The target is phosphoenolpyruvate--glycerone phosphotransferase from Thermococcus: MKLWEGTDMLSILILSHSPDVAKGVKDICLQMAPENVIIEAIGGTKEGKLGIDAERVVLTLKELIKKSDGVIILGDIGSTILAAKNAIQMCDNPKKVRLVDSPLVEGSIVAAVEAYLGSSLEEVAKKAEEVKFASKL

The starting design is a 72-residue minibinder: SRERRRRRRRIARRIRRILRRIIRAGGRGPDRTIAAFIEALLLYRELVELGASEEEIEELKELFREALRPFL

Predicted starting complex, target first:
């Protein structure tokens, strides 16, 4: 399979303590942004239990850095955020990565749509973070 | 070219019409409005390939942001 090398293509890395939550968020994002953005989801341990496979996070982040112009990472609870921070420390080009402080579901949706629209890494991160200030009521 | 410019204008008008309808719906009818939103995204990519100006792109991005808000 040929790697995509578009100069404006971004990746979104969705991290969750639950493998089902990670997959569900990815599915919603793909509905809203069906192309022009790379979306990956990681959740659960190697055995498929609740937790996070930190080694897989590292390897996936390194791959996404090679495939795209930048990577947006979102997580749901503390263990996923810690795994993201560790992966960023271990990668070769951390300035291509933004760990976004936003609710996982809504933040990922905004990130996916912004990336599809061709927004820069910094714009995508900013817009995704702004979600935490939005009222649902 | 004249034909490319005419096609860009037609696509841009359709995107705006779709997004404004979604915004006016305010979250009502989510299945149809999500499908319309996706249609507008596909048209947007075609518009970008035809060479829309930076100003038009930024205006359309703001409309997409407004249209997305009721789904969040």

The site is a mostly helical surface where the target's Met32, Ile109, Val110, Val113, Tyr116 and Leu117 form a hydrophobic patch, bordered by charged residues including Glu35, Glu114, Glu123 and Lys127. The binder covers it with its second and third helices and its C-terminal residue. All structures and outcomes here are computed predictions rather than measurements, and real binding may differ. Substituted residues always belong to the binder, and the partners they touch to the target.

## Variant 1: positions 41 and 58

Leu41 rests against the target's Tyr116 and hydrogen-bonds to it through the backbone, while Glu58 lies near the similarly charged Glu123. What does Leu41Phe + Glu58Arg do?

The variant is expected to be a much weaker binder than the start, and no reliable complex emerges. Reversing the charge should ease repulsion, so the bulky phenylalanine is the likelier cause, though neither substitution is tested alone.

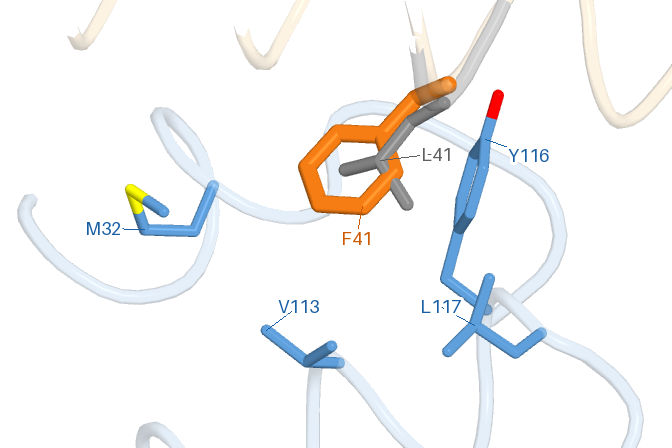
Leu41Phe near Val113, Tyr116 and Leu117, with the old side chain gray, the new one orange and target residues blue. Each close-up shows one of several predicted models, with close polar atoms joined by dashes; only those that persist from model to model count as bonds in the text.

## Variant 2: positions 37 and 65

Phe37 lies on the target's Met32 and Val113, and Arg65 forms a salt bridge with Glu114 beside Lys127. How does Phe37Arg + Arg65Leu fare?

Much weaker binding is expected. Arg37 keeps only Met32, and Leu65 touches Glu114 and Lys127 without a salt bridge. The binder's Ile38 loses Gln31, and its Lys61 no longer pairs with Glu123. Charge on a hydrophobic surface and lost ion pairs could both contribute.

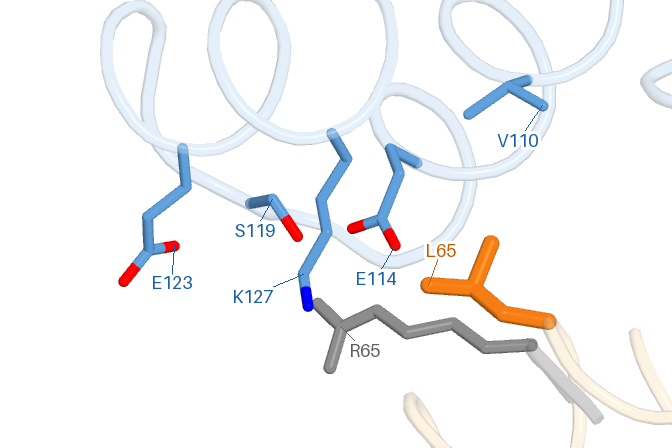
Arg65Leu near the target's Glu114, Glu123 and Lys127.

## Variant 3: position 41

Leu41, in the second helix, contacts the target's Tyr116. What happens with its isomer, in Leu41Ile?

This is expected to be a much weaker binder. Ile41 retains the Tyr116 contacts and adds Pro34, while the binder's Leu72 loses Ile109. These shifts hardly explain so large a drop; branching next to the backbone may suit this helical position poorly.

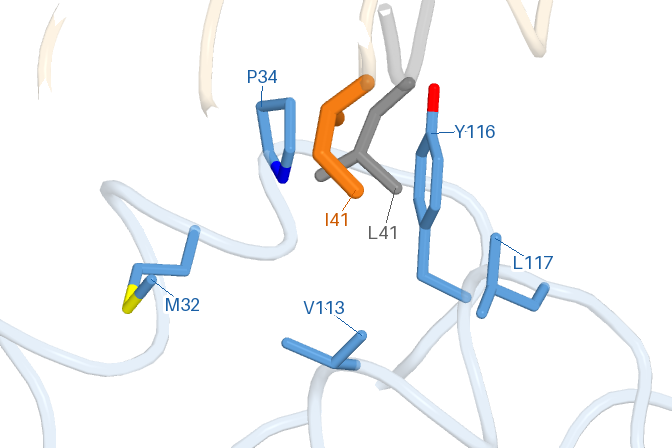
Leu41Ile among the target's Pro34, Val113 and Tyr116.

## Variant 4: position 45

Arg45, a turn further along, only grazes the target's Asn36 and Tyr116. What is the effect of Arg45Tyr?

The prediction is a weaker binder, although Tyr45 and the binder's Val48 both gain contact with Trp4. The added packing does not explain the result, but losing a positive charge near the target's Glu35 might.

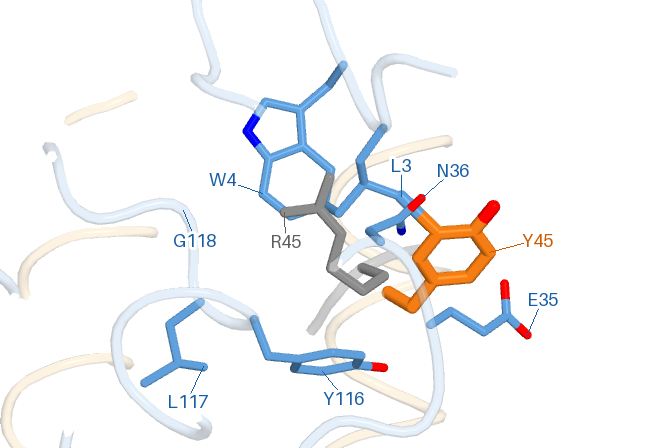
Arg45Tyr near the target's Trp4, Glu35, Asn36 and Tyr116.

## Variant 5: positions 38 and 41

Ile38 touches the target's Gln31, and Leu41 its Tyr116. How does Ile38Leu + Leu41Met compare with the start?

It is expected to bind about equally well, so the start remains the running best. Leu38 shifts to Pro34, Met41 keeps Tyr116 and adds Val113, and the backbone of the binder's Leu72 hydrogen-bonds to Lys136. Flexible methionine may fit where isoleucine and phenylalanine struggle.

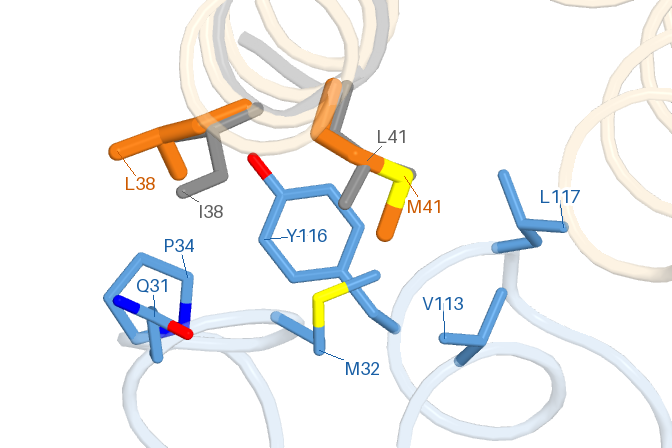
Ile38Leu + Leu41Met near the target's Gln31, Pro34, Val113 and Tyr116.

## Variant 6: position 38

Ile38Val trims a methyl group from the second-helix residue facing the target's Gln31. What follows?

The variant is expected to be a stronger binder and becomes the running best, carrying Val38 forward. Valine settles against Met32 and Pro34, the binder's Ile34 also reaches Met32, and its Leu72 hydrogen-bonds to Lys136. Variant 5 gains Pro34 and Lys136 without benefit, so a closer fit around Met32 is the likelier explanation.

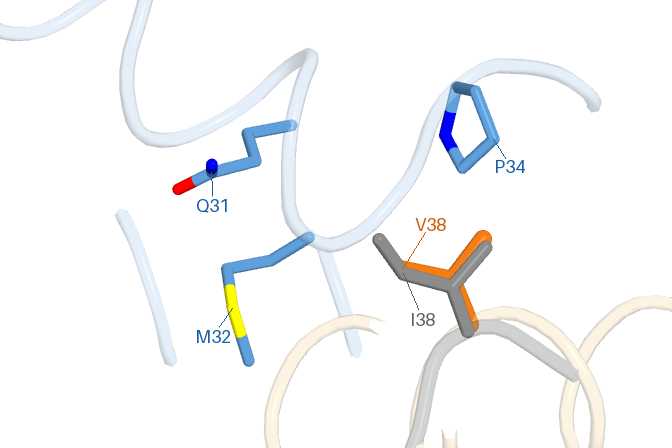
Ile38Val beside the target's Gln31, Met32 and Pro34.

## Variant 7: positions 41 and 64

Leu41 now touches the target's Tyr116 and Leu117, and Phe64 meets Leu117 from the third helix. What comes of Leu41Phe + Phe64Tyr?

A much weaker binder than the running best is expected, with no dependable placement on the target. Both variants containing Phe41 behave this way, suggesting crowding, though the hydroxyl of Tyr64 may also be costly to bury.

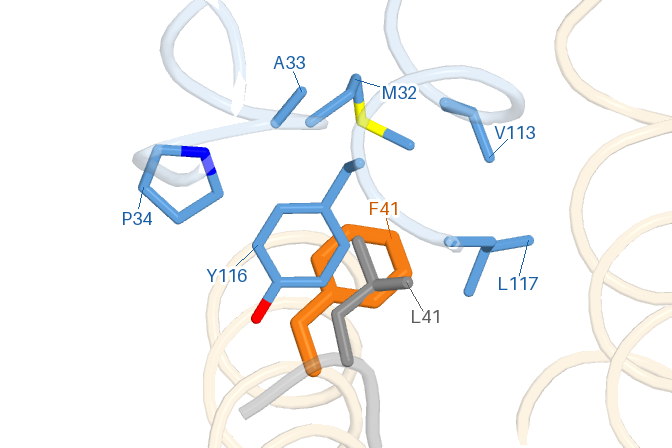
Leu41Phe among the target's Met32, Pro34, Tyr116 and Leu117.

## Variant 8: positions 44 and 68

Tyr44 leans on the target's Leu117 and hydrogen-bonds to its backbone, while Leu68 covers Val110 and Val113. Where does Tyr44Arg + Leu68Gln lead?

Expected binding is much weaker, and the complex is too uncertain to assign contacts. Both substitutions bring strongly polar groups to the hydrophobic patch, so either could be responsible.

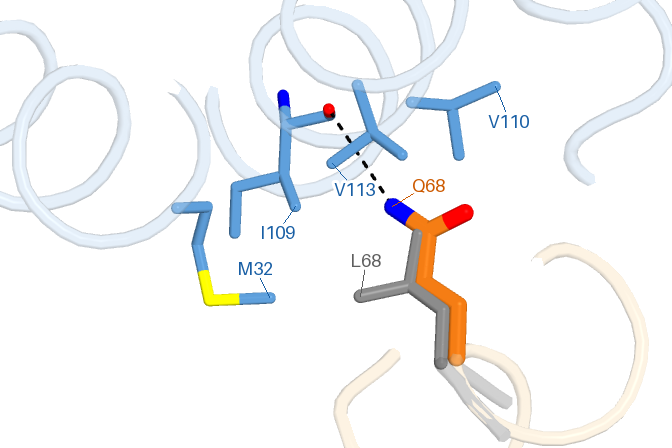
Leu68Gln near the target's Met32, Ile109, Val110 and Val113.

## Variant 9: position 68

Leu68Trp puts a larger hydrophobic side chain where the third helix meets the target's Val110 and Val113. How does it do?

It is expected to be a much weaker binder. Trp68 contacts Met32 and Ile109 instead, while the binder's Ile34 loses Gln31 and Met32 and its Val38 loses Pro34. The large ring probably pushes the neighbouring helix out of place.

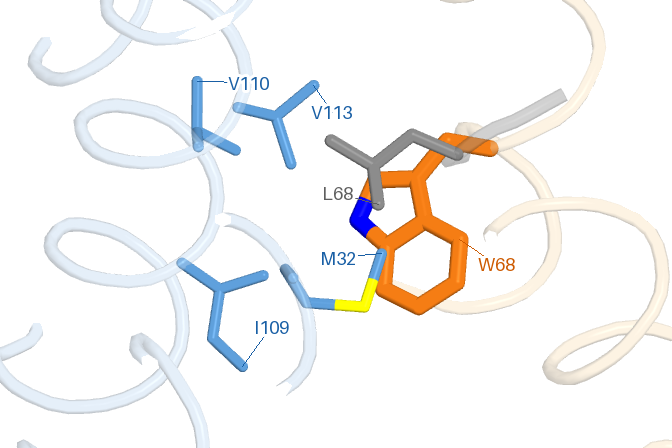
Leu68Trp among the target's Met32, Ile109, Val110 and Val113.

## Variant 10: position 56

Glu56, in the third helix, has no consistent contact with the target. Does Glu56Thr matter?

Predicted binding is about the same, and the substitution is not kept. Thr56 also finds no partner, presumably because it lies outside the interface.

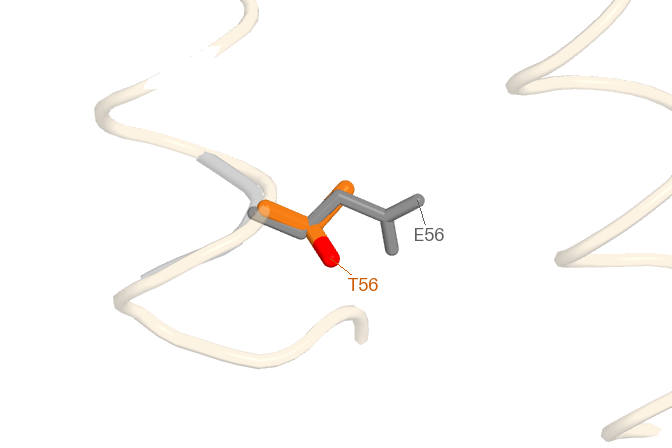
Glu56Thr, with no target residue close enough to show.

## Variant 11: position 49

Glu49, in the second helix, just brushes the target's Lys2. What happens when Glu49Gln removes its charge?

The variant is expected to be a comparable binder, and the running best stands. Gln49 makes no lasting contact, suggesting that the attraction to Lys2 is worth little.

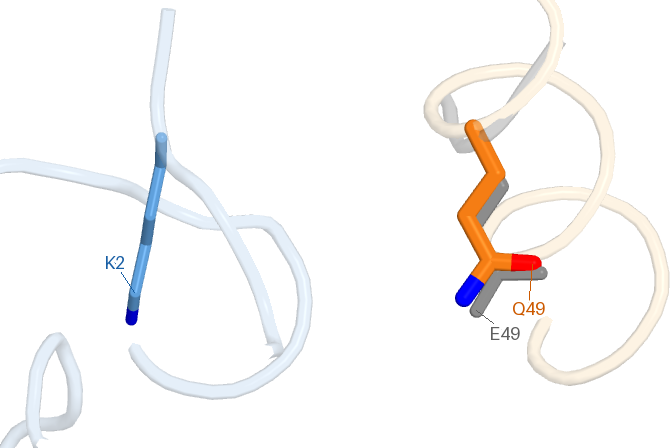
Glu49Gln near the target's Lys2.

## Variant 12: positions 49 and 65

In the running best, Arg65 forms salt bridges with the target's Glu114 and Glu123 and lies against Lys127, while Glu49 skims Lys2. What does Glu49Ile + Arg65Asn yield?

The expected result is a weaker binder. Ile49 has no steady partner, and Asn65 offers only a hydrogen bond to Glu114. The binder's Ile57 gains Met1, but its Lys61 and Leu72 lose hydrogen bonds to Ser119 and Lys136. The missing salt bridges are the likeliest cause.

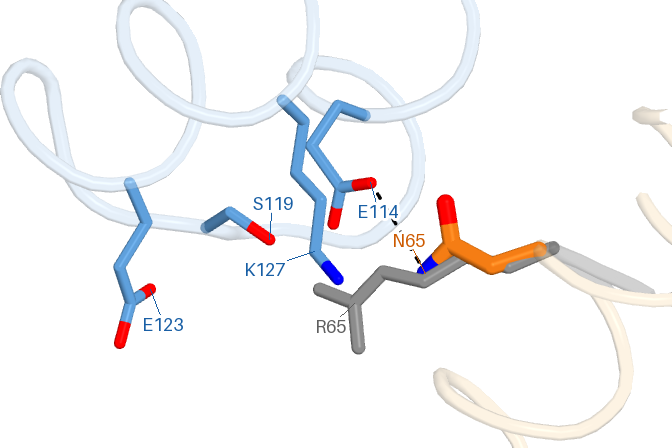
Arg65Asn near the target's Glu114, Ser119, Glu123 and Lys127.

## Variant 13: position 15

Ile15 sits in the first helix without a regular target contact. What is the effect of Ile15Val?

Binding is expected to be essentially unchanged, and Ile15 stays. Val15 is equally remote from the target, and the fold apparently tolerates the smaller side chain.

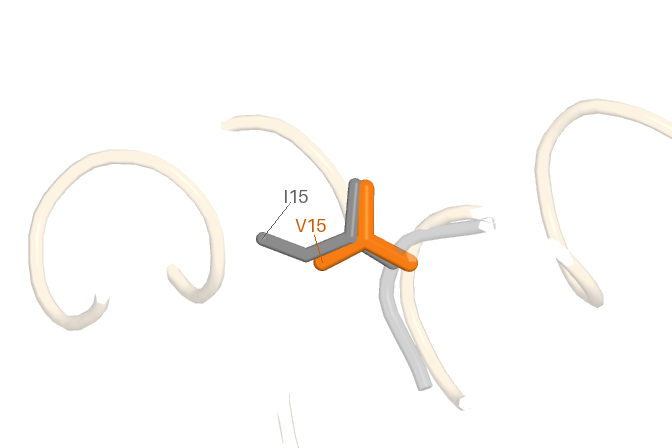
Ile15Val, with no target residue near enough to draw.

## Variant 14: positions 64 and 65

Phe64 contacts the target's Leu117, and Arg65 pairs with Glu114 and Glu123. How does Phe64His + Arg65Trp perform?

This variant is expected to be a much weaker binder and has no trustworthy bound arrangement. Histidine is more polar than phenylalanine and tryptophan cannot form salt bridges, so both packing and charge pairing may suffer.

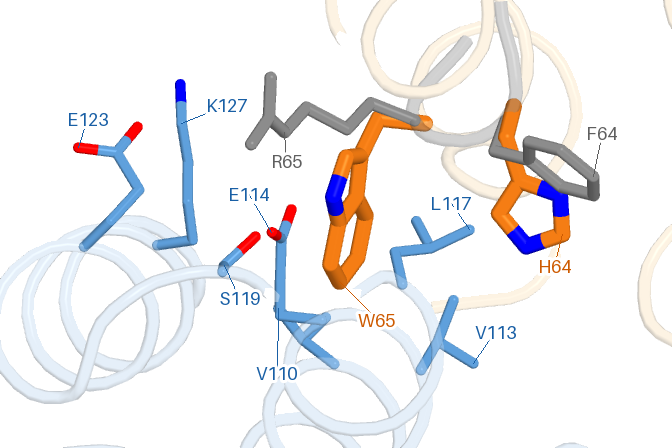
Phe64His + Arg65Trp, laid onto the earlier design's pose, near the target's Glu114, Leu117 and Glu123.

## Variant 15: position 72

The terminal Leu72 nestles against the target's Glu106, Ile109 and Val110, with a backbone hydrogen bond to Lys136. What does Leu72Glu change?

Much weaker binding is predicted, and the binder cannot be placed with confidence. Glutamate probably sacrifices hydrophobic packing while being repelled by Glu106. Even a residue at the very end of a chain can serve as an anchor.

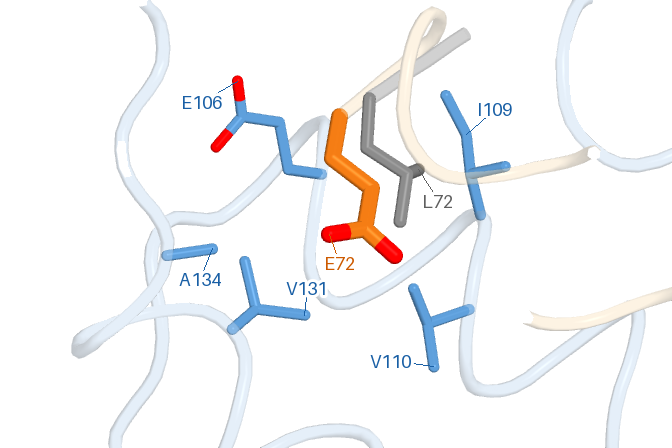
Leu72Glu beside the target's Glu106, Ile109 and Val110.

## Variant 16: positions 44 and 65

Tyr44 holds the target's Leu117 by packing and a hydrogen bond, and Arg65 bridges Glu114 and Glu123. What results from Tyr44Val + Arg65Tyr?

The pair is expected to give a much weaker binder. Val44 still touches Leu117 but lacks the hydrogen bond, Tyr65 lies on Val110 and Lys127 without salt bridges, and the binder's Leu72 loses its bond to Lys136. Packing alone seems unable to replace these polar contacts, though each substitution's share is unknown.

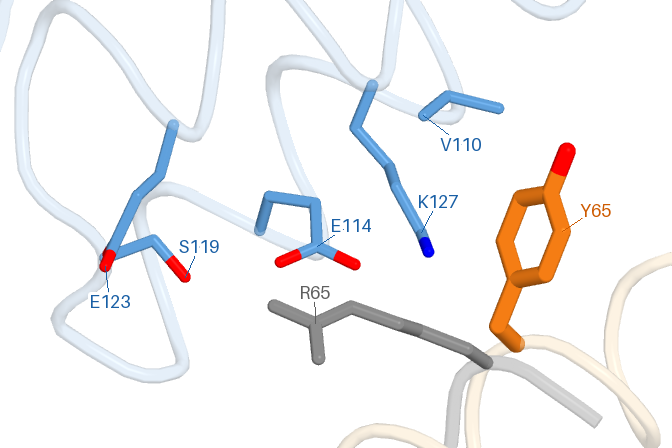
Arg65Tyr near the target's Val110, Glu114, Glu123 and Lys127.

## Variant 17: position 49

Glu49Tyr places an aromatic ring where glutamate has only a glancing contact with the target's Lys2. Does it make a difference?

An equally strong binder, more or less, is expected, and Glu49 stays. Like glutamine and isoleucine here, tyrosine finds no stable partner, so this position appears peripheral.

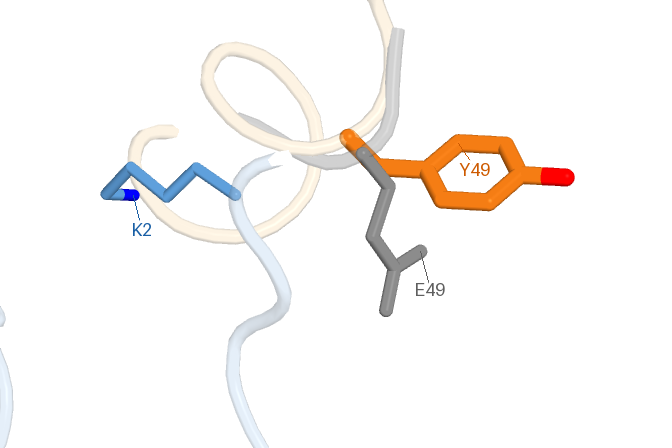
Glu49Tyr near the target's Lys2.

## Variant 18: positions 42 and 45

On the second helix, Leu42 lightly touches the target's Glu35 and Tyr116, and Arg45 now rests on Glu35 in a salt bridge. How does Leu42Arg + Arg45Lys fare?

It is expected to be a stronger binder and becomes the running best. Lys45 keeps the salt bridge and fits against Asn36 and Tyr116, while Arg42 only grazes Pro34, Glu35 and Tyr116. The lysine's packing or the extra positive charge near Glu35 could explain the gain, but neither is isolated.

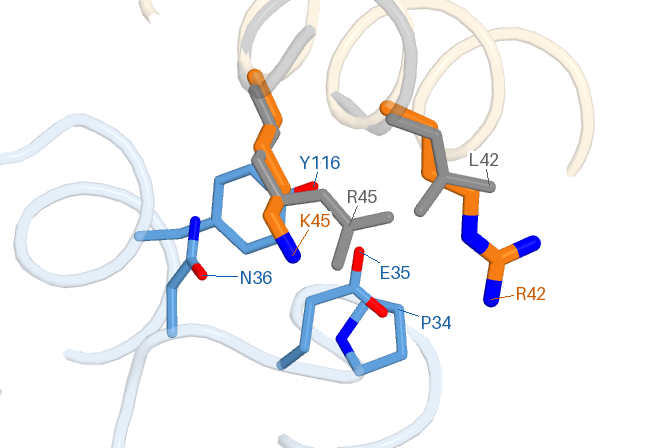
Leu42Arg + Arg45Lys near the target's Pro34, Glu35, Asn36 and Tyr116.

## What this target wants

The best design overall, expected to be a stronger binder than the start, carries Ile38Val + Leu42Arg + Arg45Lys: SRERRRRRRRIARRIRRILRRIIRAGGRGPDRTIAAFVEALRLYKELVELGASEEEIEELKELFREALRPFL

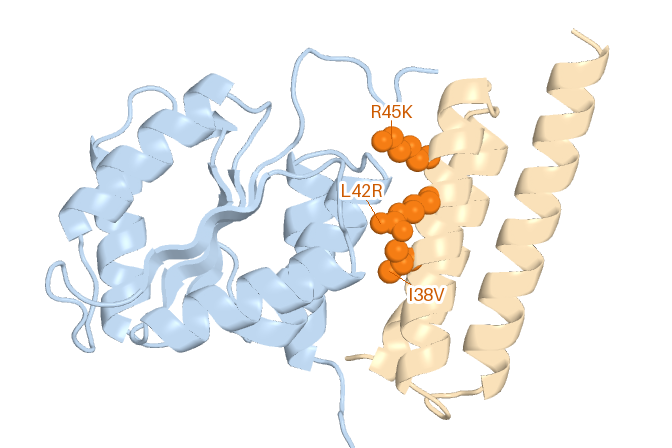
The final complex, with the target pale blue, the binder pale orange and side chains that differ from the start as orange spheres.

The predictions favor closely fitted hydrophobic side chains over the central patch. Single substitutions give the clearest evidence, supporting a small valine at binder position 38 against Met32 and Pro34, and leucines at 41 against Tyr116, at 68 against Val110 and Val113, and at 72 against Ile109 and Val110. Methionine also appears tolerable at 41. The binder's aromatic Phe37 on Met32 and Val113, and its Tyr44 and Phe64 on Leu117, look worth keeping, although they are only ever changed alongside another residue.

At the rim, the predictions favor positive charges facing the target's glutamates: the binder's Arg65 and Lys61 toward Glu114 and Glu123, and its Lys45 with Arg42 toward Glu35. Binder positions 15, 49 and 56 show little response to the changes tried. The predictions argue against isoleucine and probably phenylalanine at 41, tryptophan at 68, charged groups on the hydrophobic patch, and giving up the positive charge at 45 or 65.